Mutating a minibinder against a Bacteroidota lipocalin-like protein

The target, a lipocalin-like domain-containing protein: MKKITTYIILLFFVFSCNDDDINNDQFLGTWSLINYQCCKFSPEIFSPERINYTFFPNFSLDVQITGELGNESLVPIQENGIYSYSLELNKITIDGREYDYSFEEDLLILMDNPEADGPIIIFTKN

The starting binder: DEEELEELEEDIMKFIIKVPVSIKVIKKLIKELQKMSSGSKKRKKFKKEIKIIIKIHIKIIIKMYLHILEKIIEILKKQ

The two are predicted to dock like this:
């Protein structure tokens, strides 16, 4: 009985160590950018499905923009194509720019010190 | 000191700018909502999302305000 209990505890610790990997499951799928705000500049609001970010399991990101953004747009990615992203605890880096991330219902919220003139980027799932 | 007062002034100016910008966000979100078909699932979802987005911007404004108050209190304590 004591030796069997020891094996169960050791197996549990092994599985617990595997839980340290950063999981991108919450990001997977297609998200529509609906709100971009940076600094003192005029905020940008978009209809759903106009600017779509699709996160793939291999840490690639497909950005698809329908129509023209205009030269005055400040959204961080302005051309269609494949980009990369990476995750740290509570942080995502997209095309070399780092944000704190959070999820609330169907929203993905990215922030980089918005209280100190940093950006806010909000996506809705779909 | 002089450096502390300059930092306080910068923080106050960021706050003054942030409030009207956040009002513009709300106005633009309502305009986007109005483009959606009445009673559609997309409009119903977007309406709920607007409420969350407004809360996010209000939270940031409250954080900025509390930070300013904390700095003022610290400066007054040194007097």
């Amino acid at each position: 009985m004591k030796k069997i209990t020891t094996y169960i505890i050791l197996l549990f610790f092994v599985f617990s160590c595997n839980d340290d990997d950063i999981n991108n499951d919450q990001f997977l799928g297609t998200w529509s950018l609906i709100n971009y705000q940076c600094c003192k500049f005029s905020p940008e609001i978009f209809s759903p499905e106009r600017i779509n970010y699709t996160f793939f399991p291999n840490f690639s990101l497909d950005v698809q923009i329908t129509g023209e953004l205009g030269n005055e747009s400040l959204v961080p990615i302005q051309e269609n194509g494949i980009y990369s992203y990476s995750l740290e605890l509570n942080k995502i880096t997209i095309d070399g720019r780092e944000y704190d991330y959070s999820f609330e219902e169907d929203l993905l919220i990215l922030m980089d010190n918005p209280e100190a003139d940093g950006p806010i980027i909000i996506f809705t799932k779909n | 000191d002089e450096e502390e007062l300059e930092e306080l002034e910068e923080d106050i100016m960021k706050f003054i700018i942030k409030v009207p910008v956040s009002i513009k966000v709300i106005k633009k979100l309502i305009k986007e909502l109005q483009k959606m078909s009445s009673g559609s699932k997309k409009r119903k979802k977007f309406k709920k999302e607007i409420k969350i987005i407004i809360k996010i911007h209000i939270k940031i404004i409250i954080k900025m305000y509390l930070h300013i108050l904390e700095k003022i209190i610290e400066i007054l304590k040194k007097q």

The site spans target strands bearing Q37, I45, L107, I109 and I120, and neighbouring loops. Binder helix 1 lies along target K40 to I45, while helix 2 crosses the nonpolar strand residues and reaches target P114 and E115. All structures and binding changes here are computed, not measured.

Each mutant is made from, and compared with, the best design so far, called the template. Residues are the binder's unless marked as the target's.

1. K18 in helix 1 only grazes target Q37 and I120. What does K18F do? Predicted binding is improved, and the mutant becomes the template. F18 packs against target I120, and N-to-C along helix 2 the nearby H57 gains a hydrogen bond to target Q37. A phenyl ring probably suits this nonpolar patch better than a charged amine.

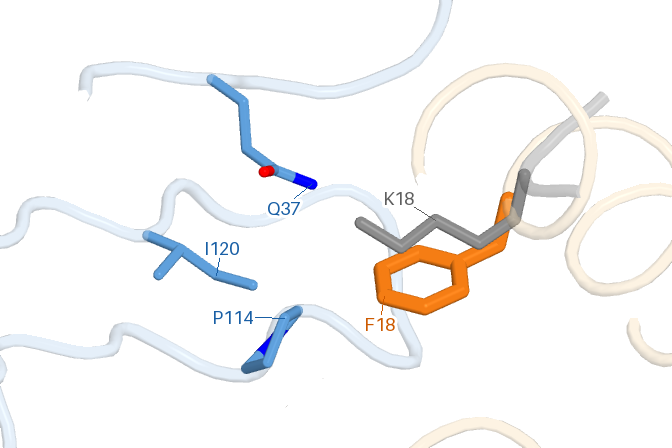
K18F near target Q37, P114 and I120, with the old side chain gray, the new one orange and target residues blue. Dashes in these pictures mark polar contacts in a single prediction; the text counts only contacts that most of the models share.

2. I60 in helix 2 rests on target M111 and P114. How does I60V fare? Predicted affinity decreases. Valine keeps both partners, so the contacts offer little explanation, though the shorter side chain may fill the space less well.

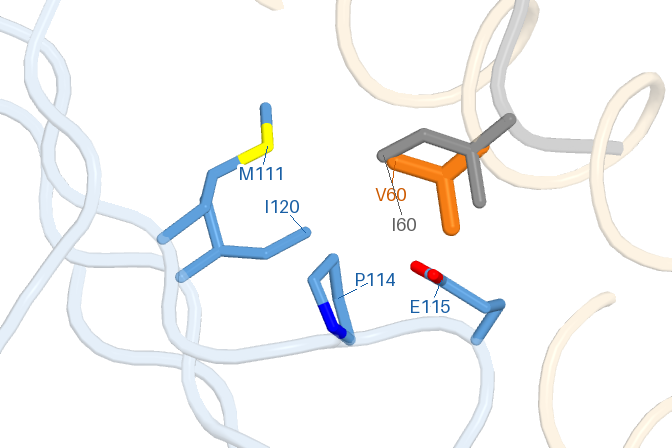
I60V with target M111, P114, E115 and I120.

3. F18 packs against target I120, and M64 in helix 2 against target E115. What follows from F18Y+M64R? The pair is predicted to be damaging. Y18 loses target I120 and merely brushes target Q37 and C39, while R64 adds a hydrogen bond to the backbone of target P114 and a salt bridge to target D117. The lost packing may outweigh these gains, but this mutant cannot separate the mutations.

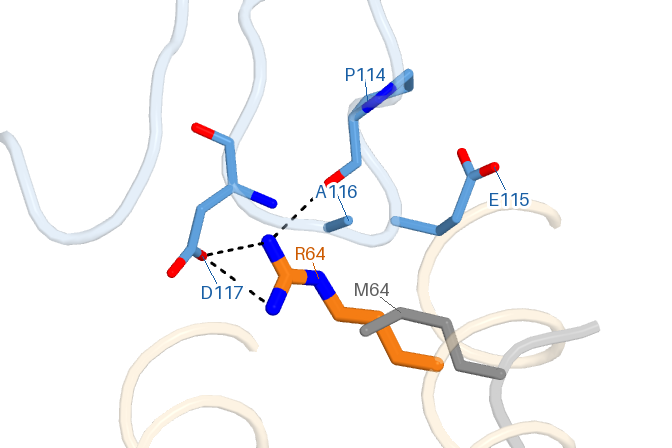
M64R with target P114, E115, A116 and D117.

4. V25 in helix 1 sits against target Q37 and P43. Is there room for V25I? Predicted binding is greatly reduced. I25 keeps both partners, but F18 leaves target I120 and K45 loses its salt bridge to target D106. The extra bulk may shift the whole binder.

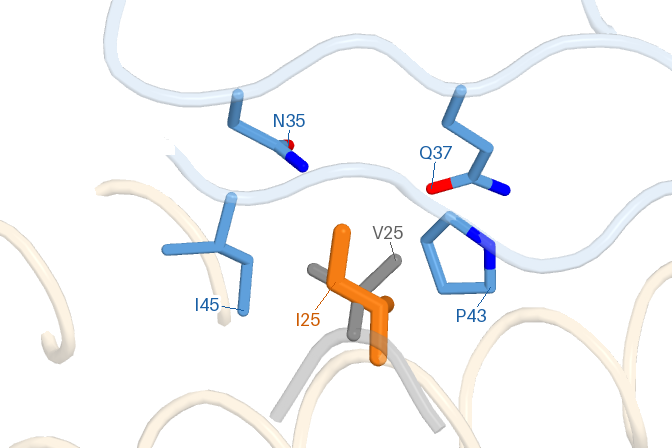
V25I with target N35, Q37, P43 and I45.

5. In helix 1, K24 lies on target P43, and E32 lightly touches target I45 and S47. What is the effect of K24Y+E32L? Predicted affinity decreases sharply. The binder can no longer be placed reliably on the target, so contacts cannot show which mutation is responsible.

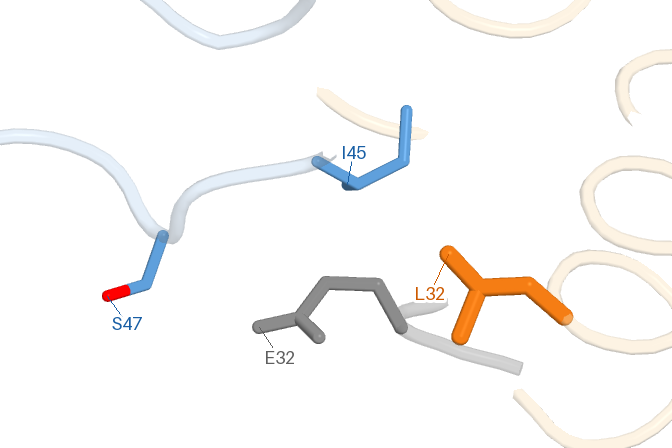
E32L, overlaid on the template's pose, with target I45 and S47.

6. I56 in helix 2 packs against target I109. What happens with I56V? Predicted binding is reduced. V56 only skims target I109 and M111, suggesting that this nonpolar contact needs isoleucine's reach.

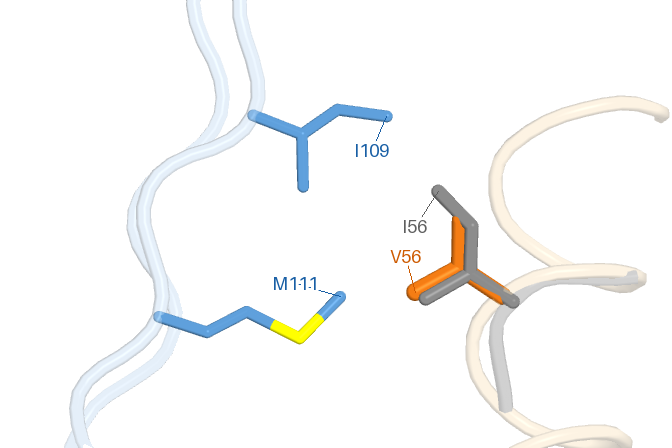
I56V with target I109 and M111.

7. In helix 2, I52 contacts target E104, E105 and L107, while K63 forms a salt bridge with target E115. How does I52F+K63V compare? It is predicted to be severely damaging. No dependable bound arrangement emerges. The ring could crowd its neighbours and valine cannot form a salt bridge, but neither explanation is tested alone.

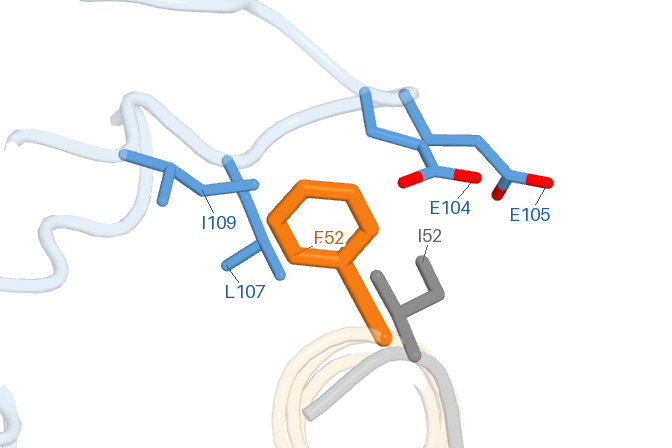
I52F, overlaid on the template's pose, with target E104, E105, L107 and I109.

8. K24 touches target P43, and K63 pairs with target E115. What comes of K24W+K63Y? Predicted binding is essentially unchanged, and the template stays. W24 covers target S42 and P43, and Y63 packs against target E115. The salt bridge appears dispensable, at least when aromatic packing is added.

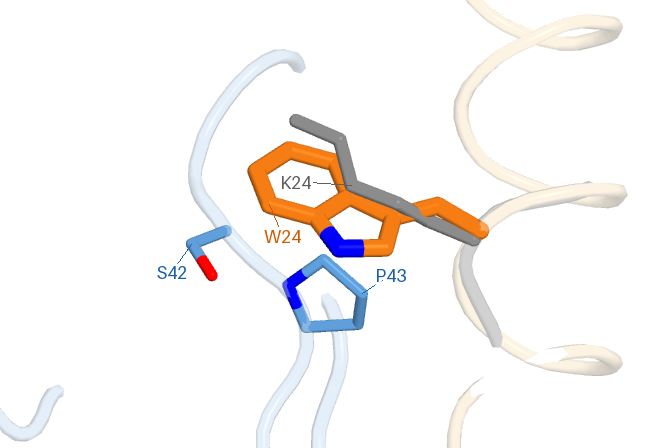
K24W with target S42 and P43.

9. V21 in helix 1 packs against target K40 and P43, while H67 in helix 2 has no lasting target contact. What does V21N+H67R do? Predicted affinity increases, and both mutations enter the template. N21 still touches target P43 and hydrogen-bonds to the backbone of target F41, whereas R67 just grazes target E115. An amide satisfying the loop backbone is a plausible cause, though added positive charge near an acidic loop could also help.

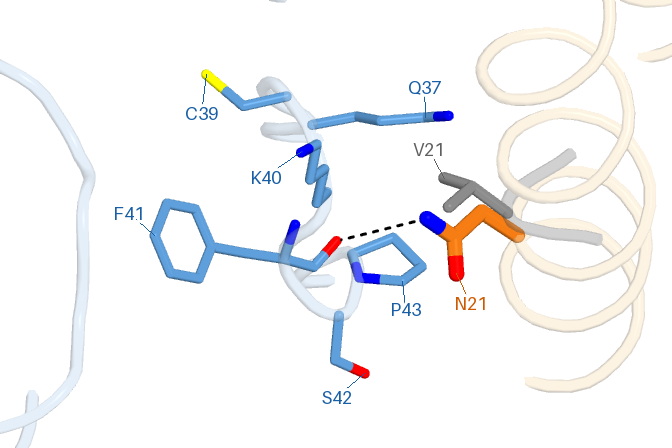
V21N with target Q37, K40, F41 and P43.

10. E4 in helix 1 makes no steady contact, and H57 in helix 2 now only brushes target N35, Q37 and I120. How does E4L+H57N fare? The pair is predicted to be advantageous and is carried forward. N57 hydrogen-bonds to target Q37, V25 regains its packing on that residue, and L4 stays clear of the target. The compact amide may fit this polar spot better than a ring, although a contribution from E4L cannot be excluded.

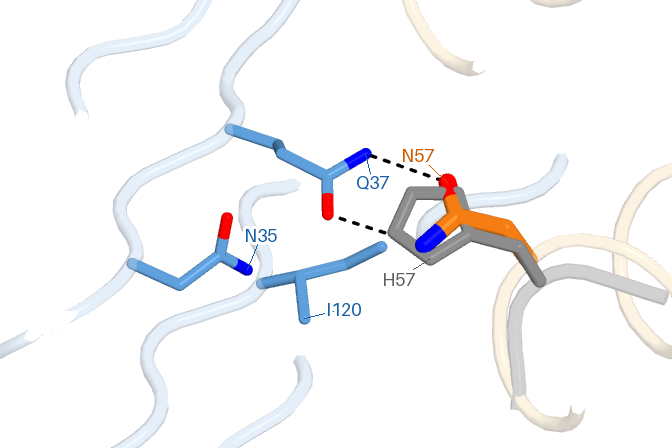
H57N with target N35, Q37 and I120.

11. V25 again rests on target Q37 and P43. What does V25I do in this template? Predicted binding is reduced, less severely than before. I25 additionally reaches target N35 and I45, but K28 and E32 lose their hydrogen bonds to target S42 and S47, respectively. As before, a larger side chain here seems to disturb contacts elsewhere.

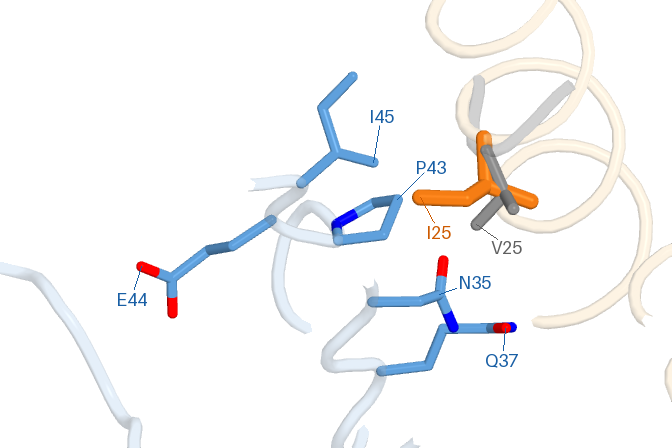
V25I with target N35, Q37, P43 and I45.

12. M64 packs against target E115. What is the effect of M64R alone? It is predicted to be tolerated, with no clear gain, and is not kept. R64 again bonds to the backbone of target P114 and pairs with target D117, while I60 loses target E115. Such polar contacts may only repay the cost of displacing water. This points toward F18Y as the liability in mutant 3, though the template differed.

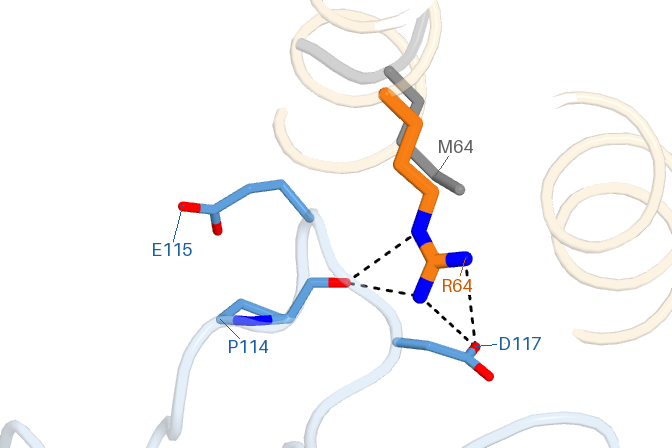
M64R with target P114, E115 and D117.

13. With M64 still lying against target E115, how does M64H compare? Predicted affinity decreases. H64 keeps that packing and adds a hydrogen bond to the backbone of target E115, so the contacts do not explain the loss. Long, flexible methionine and arginine may adapt to this loop better than a rigid ring.

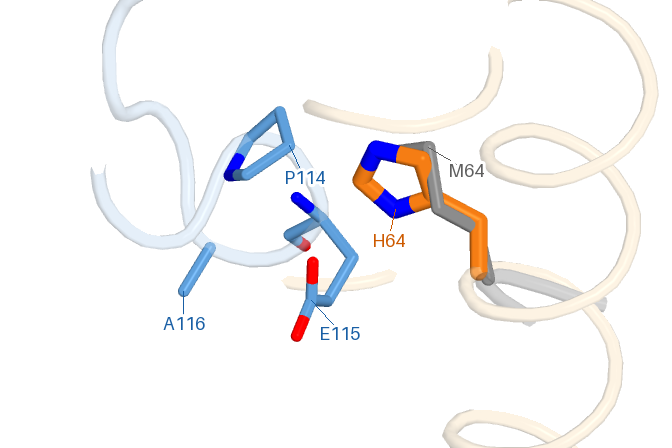
M64H with target P114, E115 and A116.

14. K24 lies on target P43, and I60 now contacts target P114, E115 and I120. What follows from K24Y+I60R? Predicted binding is strongly reduced. Y24 stays on target P43 and R60 bonds to the backbone of target P114, but F18 loses target I120 and K28 loses its hydrogen bonds to target S42 and P43. A charge may be unwelcome beside target I120, yet K24Y also appeared in mutant 5 and remains suspect.

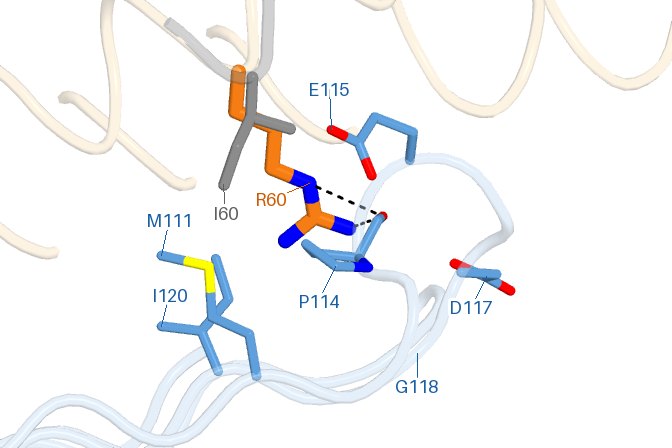
I60R with target M111, P114, E115, D117 and I120.

15. In helix 1, F18 packs against target I120 and L29 against target I45. What happens with F18A+L29M? The combination is predicted to be damaging. M29 retains target I45, while A18 touches target F41 instead of I120. Losing the ring is the likelier cause, though it is not isolated.

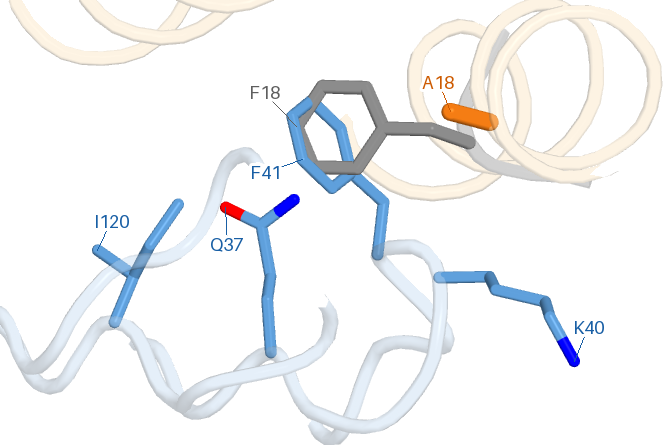
F18A with target Q37, K40, F41 and I120.

16. I17 in helix 1 rests on target K40, and F18 on target I120. What does I17L+F18V do? Predicted affinity decreases steeply. L17 hardly reaches target K40, V18 has no stable partner, and N21 loses its bond to the backbone of target F41. Together, the mutations seem to loosen this stretch of helix 1.

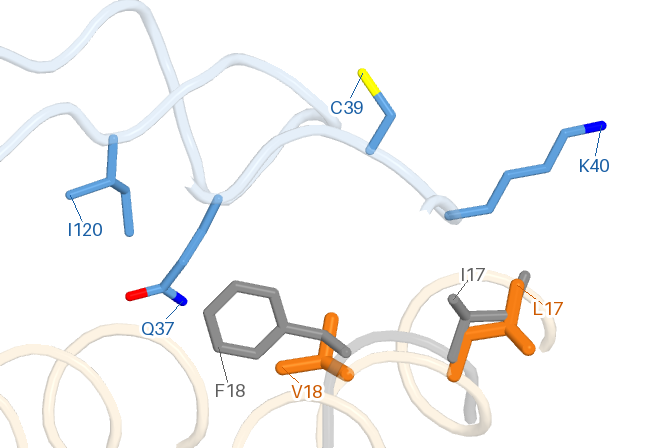
I17L+F18V with target Q37, C39, K40 and I120.

The best design is mutant 10, which carries E4L+K18F+V21N+H57N+H67R and is predicted to bind far better than the start.

Its sequence: DEELLEELEEDIMKFIIFVPNSIKVIKKLIKELQKMSSGSKKRKKFKKEIKIIIKINIKIIIKMYLRILEKIIEILKKQ

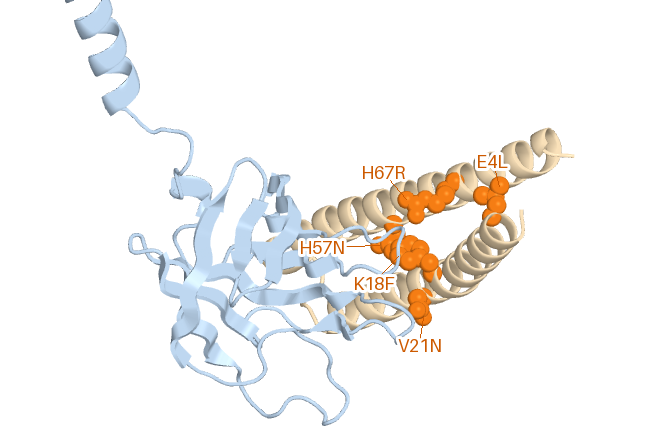
The final complex, with the target pale blue, the binder pale orange and side chains that differ from the start as orange spheres.

For this target, the predictions favor closely fitted nonpolar side chains: phenylalanine at binder position 18 against target I120, valine at 25 against target Q37 and P43, isoleucine at 56 against target I109, and isoleucine at 60 against target P114 and I120. They also favor asparagine at 21 for the backbone of target F41 and at 57 for target Q37, although each arrived with a second mutation. Binder K28, E32, K45 and E49 supply further polar contacts in the final model, and position 64 accepts methionine or arginine.

The predictions argue against enlarging V25, shortening I56 or I60, and placing histidine at 64. On the weaker evidence of paired mutations, they also discourage replacing F18, and introducing K24Y, E32L, I52F or I60R. Overall, they favor a good fit that preserves neighbouring contacts over simply adding hydrogen bonds or salt bridges.